Student: This target surface looks awkward. It is crowded with positive charge, from Lys63, Arg64, Lys67, Lys128, Arg135 and Lys138, yet greasy residues such as Met132, Ile137, Phe139 and Pro141 sit among them. A binder has to satisfy both. The target is a type II toxin-antitoxin system PemK/MazF family toxin.
Target sequence: MIRNGFYIIKDSFFSDMPDPYLKGNKKQNRPHYYCFEDSNYNGIYGMIPLSSRIDKYKKIVSKRTGKGRTCDIIHIVKLDDNHESAFLIQDMFPISEKYIEREYTIAGNHLRLTSEHAAKEIEQKARKVLGMLKRGIKFTPTQPDIQKIYERLQQDLPATHL
Starting binder: DDEESEEVISGLLSYLSKKQQKVIRKLIKALMKAKDSDEALKEIEKIAKFLAKNTSRSGAGYFGYFLYLNFDDDTSNVDRFMDLYDKYKQ

Backbone model:
């Protein structure tokens, strides 16, 4: 997988991980952002869902930045002329390559976040948020249980039989 | 702010009895009045011990986010709280 790229996730991921807070591919071709491979688990990747509901998430970000604080749980970036996307870092989850259906493409080209500055900021926030999620921190009442996802993904890795 | 912090505290309180809610409110009040990092850490440890005795890790996770929101550090207070919670949970 190529870092900072967008991918389409197989429907089987959402059926294998029956978490009420993991939203499935309700609309075909919903892209997810790949930010990094987990340093503790070879073959497990951090994925960030996107939202086009910019007005909602701008209010949350502005509340935090209006107090002189960074907003680690949401990052808003313009991907092209005047089009913004909200990276919902608070809702990030682990995935394995088994569940990646394909690269998300526009005009045959794999879509990537090309701003190195934005990609670095998102990665720094995502590593911080993932660390807290692994510790059991609750950022929202509707947060997926990433520990159960990690446990299920590890069952799919080649087992060492004892 | 106070509004977001109240939502997070409400989440924590839903894991606790009314008697336990009174105790945790007093402990959080003492934490918010701490004058330096040493005083704050002592109060964080008291809260970790209390929550380990009285709620699950899921309930404690709301207080971890309260710490993040109110102390704006690089997660060091969050990590320390969760370590203390896990220590006392054993």
């Amino acid at each position: 997988m190529i870092r900072n790229g967008f991918y389409i996730i197989k429907d089987s991921f959402f059926s294998d991980m029956p978490d009420p807070y993991l939203k499935g591919n309700k609309k075909q071709n919903r892209p997810h952002y790949y930010c990094f491979e987990d340093s503790n688990y070879n073959g497990i990747y951090g994925m960030i869902p996107l939202s086009s509901r910019i007005d909602k998430y701008k209010k949350i970000v502005s509340k935090r930045t209006g107090k002189g604080r960074t907003c680690d749980i949401i990052h808003i970036v313009k991907l092209d002329d005047n089009h913004e996307s909200a990276f919902l870092i608070q809702d990030m989850f682990p995935i394995s390559e088994k569940y990646i259906e394909r690269e998300y493409t526009i005009a045959g080209n794999h879509l990537r976040l090309t701003s190195e500055h934005a990609a670095k900021e998102i990665e720094q926030k995502a590593r911080k948020v993932l660390g807290m999620l692994k510790r059991g921190i609750k950022f929202t009442p509707t947060q997926p249980d990433i520990q159960k996802i990690y446990e299920r993904l590890q069952q799919d890795l080649p087992a060492t039989h004892l | 702010d106070d509004e977001e912090s109240e939502e997070v505290i409400s989440g924590l309180l839903s894991y606790l009895s009314k008697k336990q809610q009174k105790v945790i409110r007093k402990l959080i009040k003492a934490l918010m009045k701490a004058k330096d990092s040493d005083e704050a850490l002592k109060e964080i440890e008291k809260i970790a011990k209390f929550l380990a005795k009285n709620t699950s890790r899921s309930g404690a996770g709301y207080f971890g986010y309260f710490l993040y929101l109110n102390f704006d550090d690089d997660t060091s207070n969050v990590d320390r709280f969760m370590d203390l919670y896990d220590k006392y949970k054993q």

Tutor: The starting binder meets it with helices 1, 4 and 5, using acids for the charges and side chains like Tyr68 and Met82 for the rest. Keep in mind that all structures and binding effects here are computed, not measured.

Student: Could you give me your best estimate of whether Y62H, in helix 4, strengthens, weakens or preserves binding?

Tutor: It strengthens binding, by this prediction, and becomes the incumbent. Tyr62 rests against the target's Lys138. His62 keeps that contact and also reaches the target's Pro141, while binder Asp72 gains a salt bridge with target Arg69. A more polar side chain may suit this lysine-bearing edge, though that is an inference.

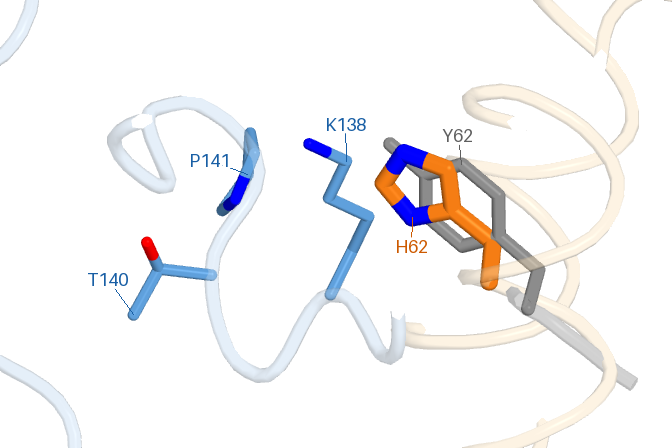
Close-up of Y62H near target Lys138, Thr140 and Pro141, with the old side chain gray, the new one orange and the target's residues blue. Only one of the repeated predictions is pictured each time, with dashes for its possible hydrogen bonds; some don't hold up in repeat predictions, and the text doesn't count them.

Student: Next is a double mutant in helix 4, R57P with Y68F. Does it retain less affinity than the incumbent?

Tutor: Yes, far less is predicted, so the incumbent stays. There, the Arg57 side chain hydrogen-bonds to the backbone of target Arg135, and Tyr68 hydrogen-bonds to target Asp72 while lying against Lys128 and Met132. The mutant's modelled placement is too uncertain to read new contacts. Proline tends to disrupt helices and phenylalanine lacks tyrosine's hydroxyl, so either mutation could be responsible.

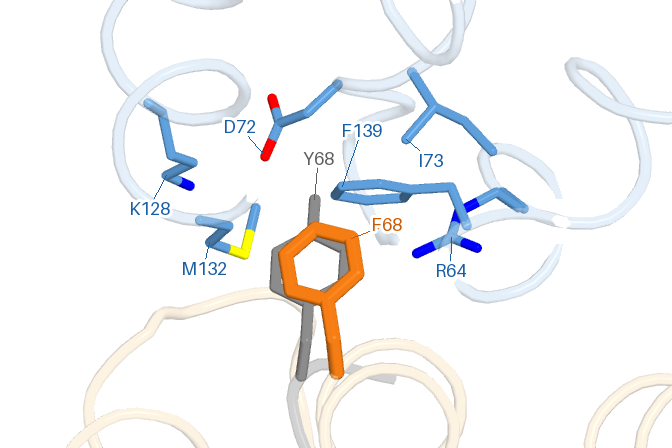
Close-up of Y68F with target Arg64, Asp72, Ile73, Lys128, Met132 and Phe139.

Student: True or false: E4H in helix 1 plus M82R in helix 5 changes binding very little?

Tutor: False; binding is predicted to deteriorate severely, and the incumbent stays. Its Glu4 forms salt bridges with target Arg64 and Lys67, and its Met82 nestles against target Arg135 and Ile137. No dependable pose emerges for the mutant. One mutation gives up an acid facing basic residues and the other puts a positive charge beside Arg135; either may hurt, and the pair cannot be separated.

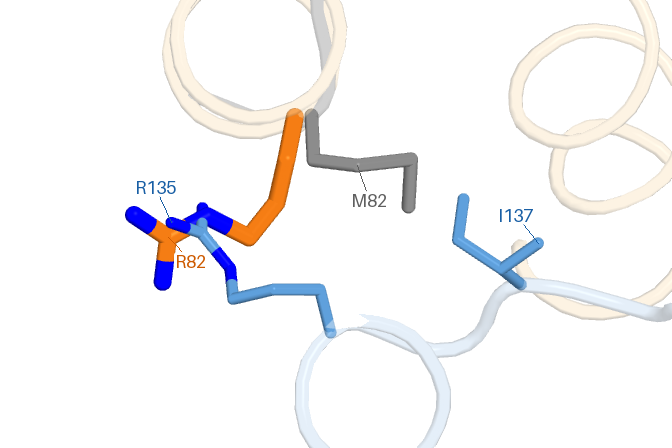
Close-up of M82R, laid onto the earlier design's pose, with target Arg135 and Ile137.

Student: What about D1E at the start of the chain together with H62R? Stronger, weaker or preserved?

Tutor: Preserved, by this estimate, so the incumbent keeps Asp1 and His62. Asp1 touches target Lys67, whereas Glu1 makes no lasting contact. Arg62 still lies against Lys138 and Pro141, and its side chain adds hydrogen bonds to the backbone of Lys138 and Phe139. Elsewhere, the salt bridge to target Arg69 passes from binder Asp72 to Asp73. Gains and losses may simply offset each other.

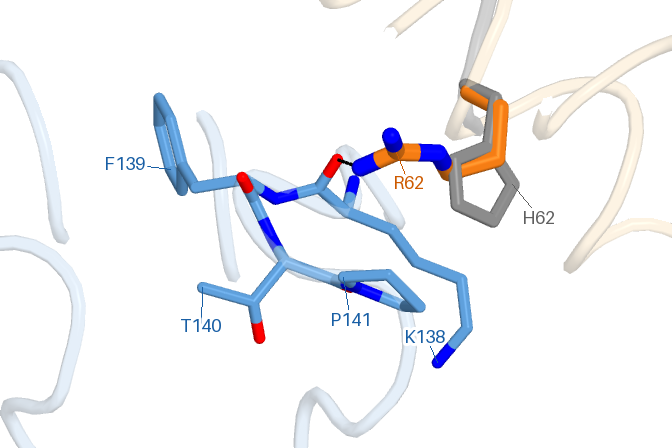
Close-up of H62R with target Lys138, Phe139, Thr140 and Pro141.

Student: Now G11I in helix 1 and N70V in helix 4. Does this mutant hold less affinity than the incumbent?

Tutor: No, it is predicted to hold more, and it becomes the incumbent. Gly11 has no steady contact, but Ile11 rests on target Pro141. Asn70 only grazes target Arg69, and Val70 touches nothing steadily. The new greasy contact at 11 may help, but the two mutations are not tested apart.

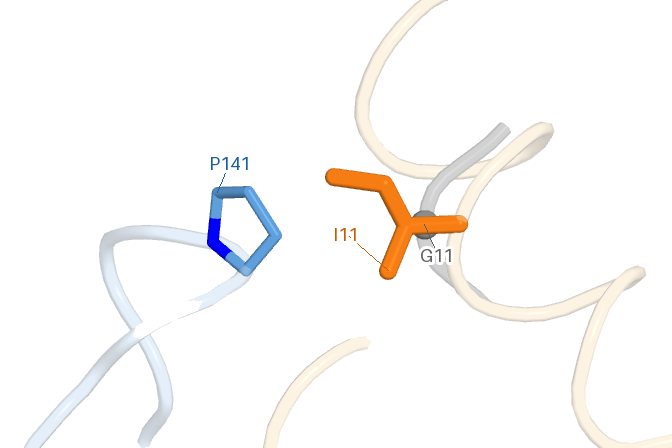
Close-up of G11I with target Pro141.

Student: True or false: F71V in helix 4 with V78I in helix 5 leaves binding much the same?

Tutor: False; binding is expected to deteriorate, so Phe71 and Val78 remain. Residue 71 has no steady target contact in either version. Val78 sits against target Ile137, and Ile78 covers Met132 as well. That looks like a gain, so the contacts do not explain the loss.

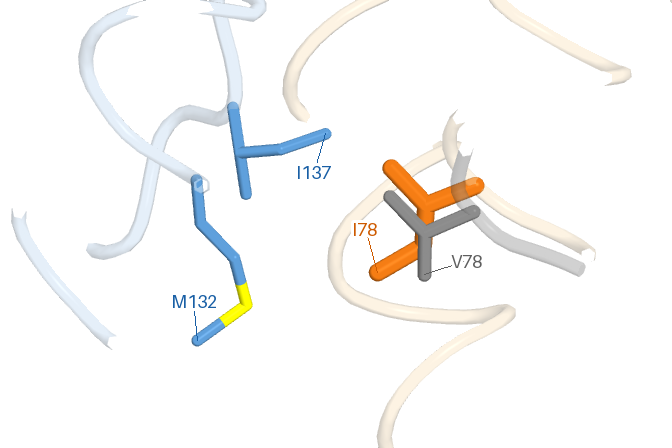
Close-up of V78I with target Met132 and Ile137.

Student: And L69D in helix 4 with T75Y in helix 5: does the pair strengthen, weaken or preserve binding?

Tutor: It weakens binding greatly, by this prediction, and the incumbent stays. Residue 69 keeps its backbone hydrogen bond to target Arg69, and Asp69 adds a salt bridge with Arg64. Tyr75 retains Thr75's contacts with Lys128 and Met132 and adds a side-chain hydrogen bond to Met132's backbone. Nearby, binder Tyr65 loses touch with Ile137. Most of these changes look favorable, so the contacts leave the large loss unexplained.

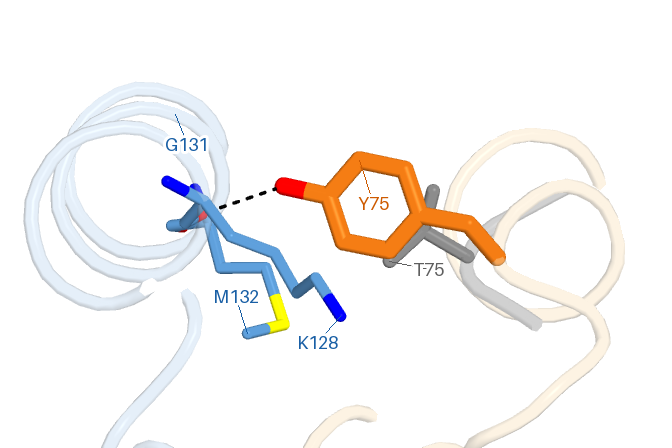
Close-up of T75Y with target Lys128, Gly131 and Met132.

Student: Then Y68Q and M82Q, in helices 4 and 5. Does the mutant retain less than the incumbent?

Tutor: Yes, far less is predicted, and neither mutation is kept. The incumbent's Tyr68 hydrogen-bonds to target Asp72 and covers Lys128 and Met132, while Met82 covers Arg135 and Ile137. The mutant has no trustworthy pose. Glutamine is more polar than either original residue, which may suit these partly greasy spots poorly, but the pair shares the blame.

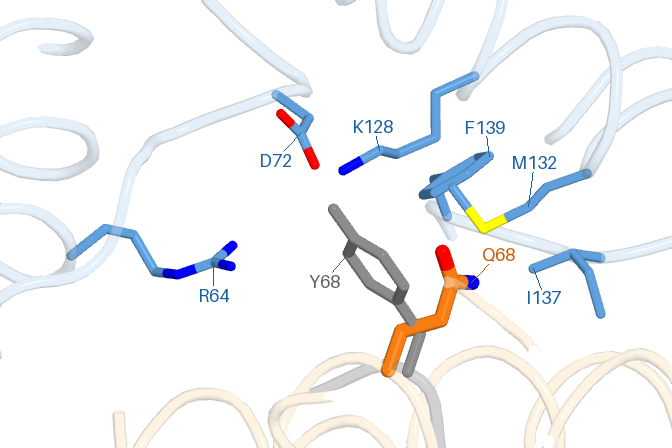
Close-up of Y68Q, laid onto the earlier design's pose, with target Arg64, Asp72, Lys128, Met132, Ile137 and Phe139.

Student: M82E puts an acid near target Arg135. True or false: binding changes very little?

Tutor: False; it is predicted to deteriorate severely, and Met82 stays. Met82 contacts both Arg135 and Ile137, and with Glu82 the model no longer settles on a clear pose. This mutation stands alone, so the loss is its own. The likely reason is that a charged side chain is a poor partner for Ile137, even with an arginine nearby.

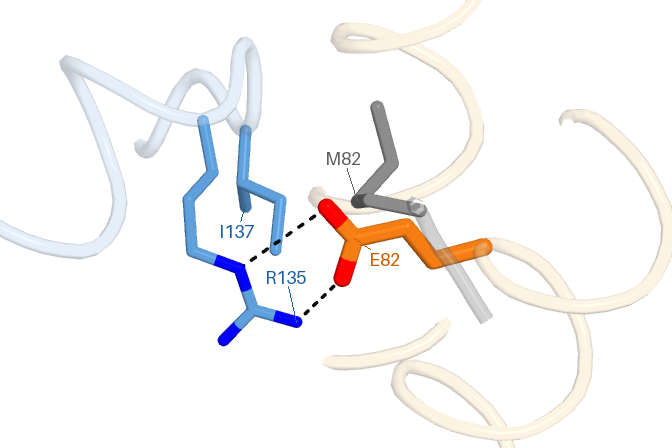
Close-up of M82E with target Arg135 and Ile137.

Student: How about D2Q in helix 1 with D73E in the loop after helix 4? Stronger, weaker or the same?

Tutor: Weaker, by this estimate, so both aspartates stay. Asp2 forms a salt bridge with target Lys67 that neutral Gln2 cannot make. Glu73 gains hydrogen bonds to target Thr70 and, through its backbone, Lys128, but like Asp73 it lies near the like-charged target Asp72. The lost salt bridge may matter most, though the pair does not prove it.

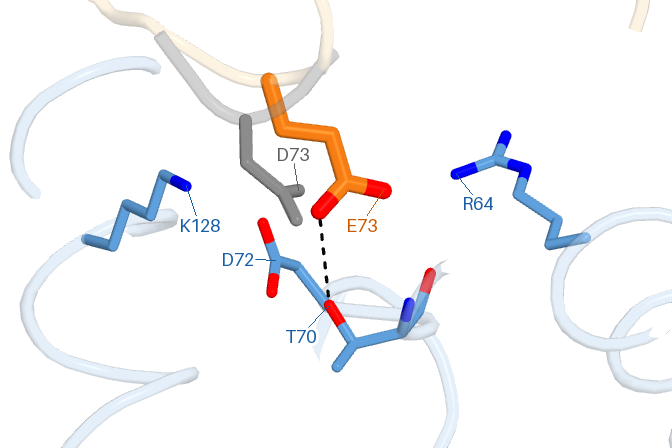
Close-up of D73E with target Arg64, Thr70, Asp72 and Lys128.

Student: Two helix 1 mutations come next, E3I and I11L. Is less affinity retained than in the incumbent?

Tutor: Yes, less is predicted, and the incumbent stays. Glu3 holds a salt bridge with target Lys63, which Ile3 loses. Leu11 still rests on Pro141, as Ile11 does. Elsewhere, Ser58 gains a hydrogen bond to target Lys138 and Tyr65 loses contact with Ile137. Losing an acid opposite a lysine is a plausible cause, but not an isolated one.

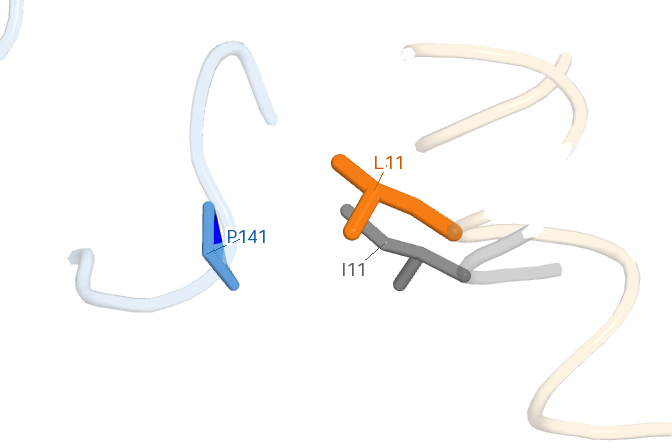
Close-up of I11L with target Pro141.

Student: Y65G and F71V, both in helix 4: true or false, binding hardly changes?

Tutor: False; binding is predicted to improve by a large margin, and this is the new incumbent. Tyr65 leans on target Ile137, Lys138 and Phe139, while Gly65 merely grazes them. Meanwhile Tyr68 reaches Phe139, Leu69 reaches Ile73, and the backbone of Val71 hydrogen-bonds to target Arg69. Removing bulk may let the neighbors fit more closely. F71V also appears in the weaker pair with V78I, so how the credit divides is unknown.

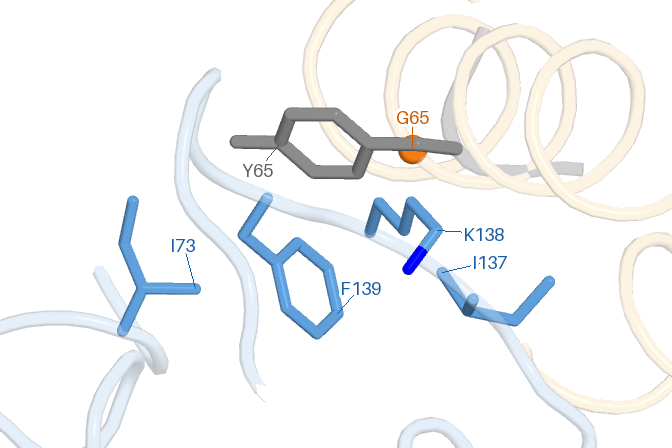
Close-up of Y65G with target Ile73, Ile137, Lys138 and Phe139.

Student: Y68Q returns, this time alone. Does it strengthen, weaken or preserve binding?

Tutor: It weakens binding severely, by this prediction, so Tyr68 stays. In the incumbent, Tyr68 hydrogen-bonds to target Asp72 and lies against Lys128, Met132 and Phe139. With Gln68 the modelled pose is again unreliable. Glutamine is polar but has no aromatic ring, which is probably what this spot misses.

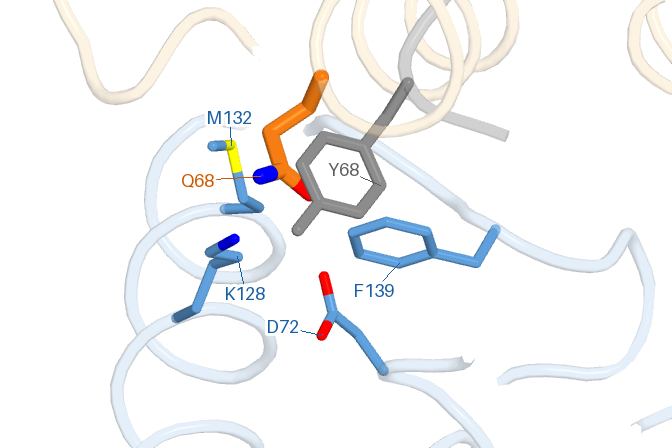
Close-up of Y68Q with target Asp72, Lys128, Met132 and Phe139.

Student: What of S58E with L69F, both in helix 4? Does the mutant keep less affinity?

Tutor: Yes, far less is expected, and the incumbent stays. Ser58 and Glu58 both just skim target Lys138. Phe69 keeps Leu69's contacts with Ile73 and Phe139 and its backbone hydrogen bonds to Arg64 and Arg69, and also presses on Arg64. Val71, however, loses its backbone hydrogen bond to Arg69. The larger ring may crowd the site, but this pair alone cannot settle it.

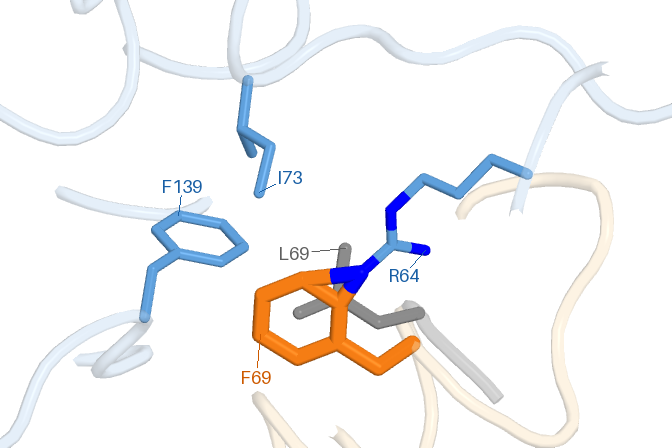
Close-up of L69F with target Arg64, Ile73 and Phe139.

Student: D86E in helix 5 only lengthens an acid. True or false: little changes?

Tutor: True, by this prediction, and the incumbent keeps Asp86. Asp86 has no steady contact, while Glu86 forms a salt bridge with target Arg135. That arginine already has acidic partners in binder Asp79 and Asp83, so another may add little.

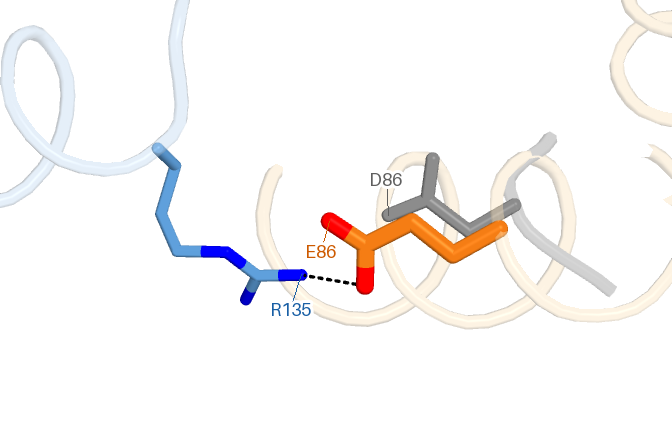
Close-up of D86E with target Arg135.

Student: And E7D in helix 1 with G61M in helix 4: stronger, weaker or preserved?

Tutor: Much weaker, by this estimate, so Glu7 and Gly61 stay. Glu7 lightly touches target Lys63, and Asp7 does not. Met61 keeps Gly61's backbone-to-backbone hydrogen bond with Lys138 and adds contacts with Gly136, Ile137 and Lys138. A bulky side chain may strain a place where the two backbones meet, though the pairing leaves doubt.

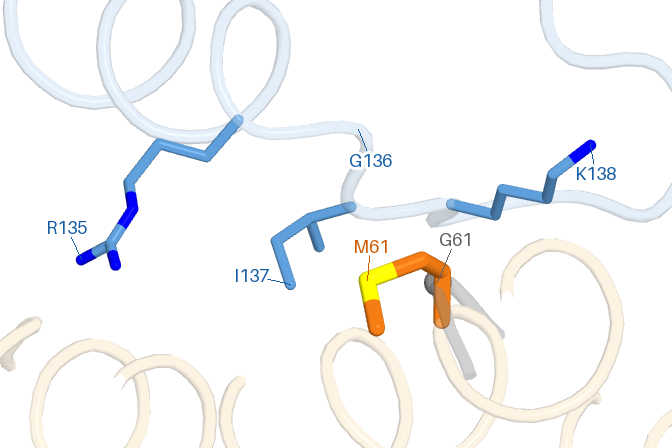
Close-up of G61M with target Arg135, Gly136, Ile137 and Lys138.

Student: S58E now comes with D86E. Does this mutant retain less than the incumbent?

Tutor: No, it is predicted to retain about the same, and the incumbent stays. Glu58 skims target Lys138 just as Ser58 does, and Glu86 again pairs with Arg135. Since D86E alone is also neutral, S58E appears harmless here. That shifts suspicion for the earlier loss with L69F toward Phe69.

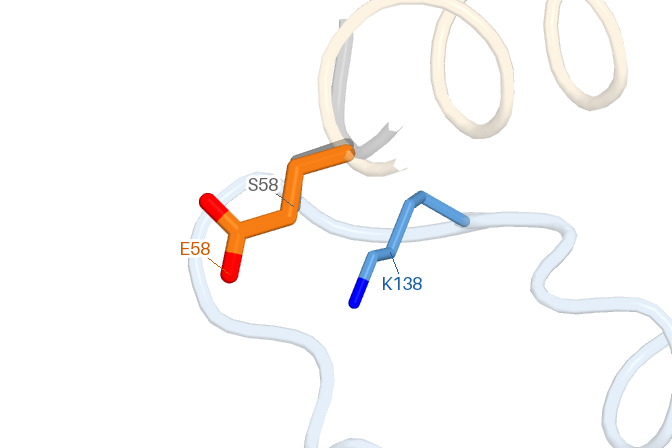
Close-up of S58E with target Lys138.

Student: True or false: S5V in helix 1 with T55A in a loop barely affects binding?

Tutor: True, by this prediction, and the incumbent is unchanged. Neither position touches the target steadily, before or after, which fits the flat result.

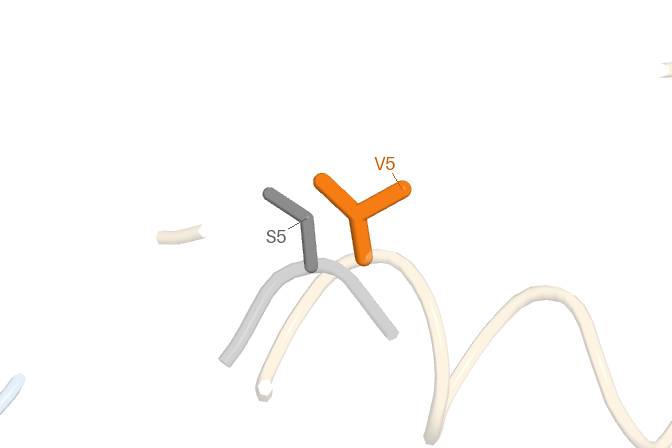
Close-up of S5V, with no target residue close enough to be drawn.

Student: So which design is the overall best?

Tutor: The incumbent carrying Y62H, G11I, N70V, Y65G and F71V, predicted to bind far better than the starting design.
Final binder: DDEESEEVISILLSYLSKKQQKVIRKLIKALMKAKDSDEALKEIEKIAKFLAKNTSRSGAGHFGGFLYLVVDDDTSNVDRFMDLYDKYKQ

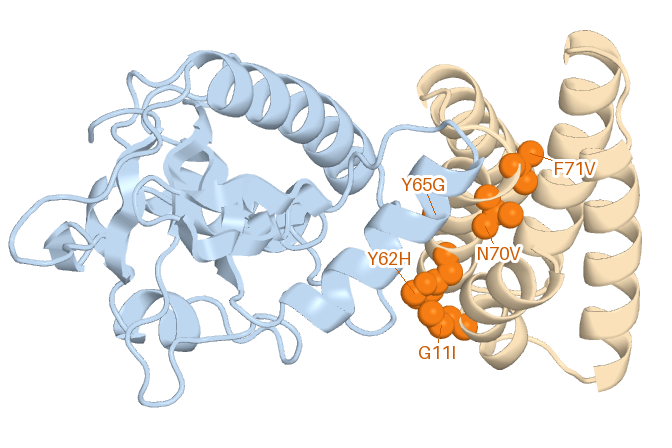
The whole final complex, with the target pale blue, the binder pale orange and the side chains that differ from the start shown as orange spheres.

Student: What, then, does this target want from a binder?

Tutor: The predictions favor a tyrosine at 68, where an aromatic ring and a hydroxyl meet target Asp72, Lys128, Met132 and Phe139; glutamine fails there even alone. They favor greasy, uncharged Met82 against Arg135 and Ile137, since glutamate alone fails and arginine and glutamine fail in pairs. Leu69 is best left as it is, with aspartate and phenylalanine both losing in pairs. Small residues seem to suit 61 and 65, where the helix runs close to Lys138, though neither is tested alone. Position 62 accepts histidine or arginine beside Lys138 and Pro141, and isoleucine at 11 probably helps by covering Pro141. Acids at 2, 3 and 4 suit Lys63, Arg64 and Lys67, and Asp79 and Asp83 suit Arg135; replacing the first three coincides with losses, always in pairs. What to avoid is charge or extra polarity at 82, loss of the ring at 68, and added bulk in the tight parts of helix 4. A new contact is no guarantee of a better prediction.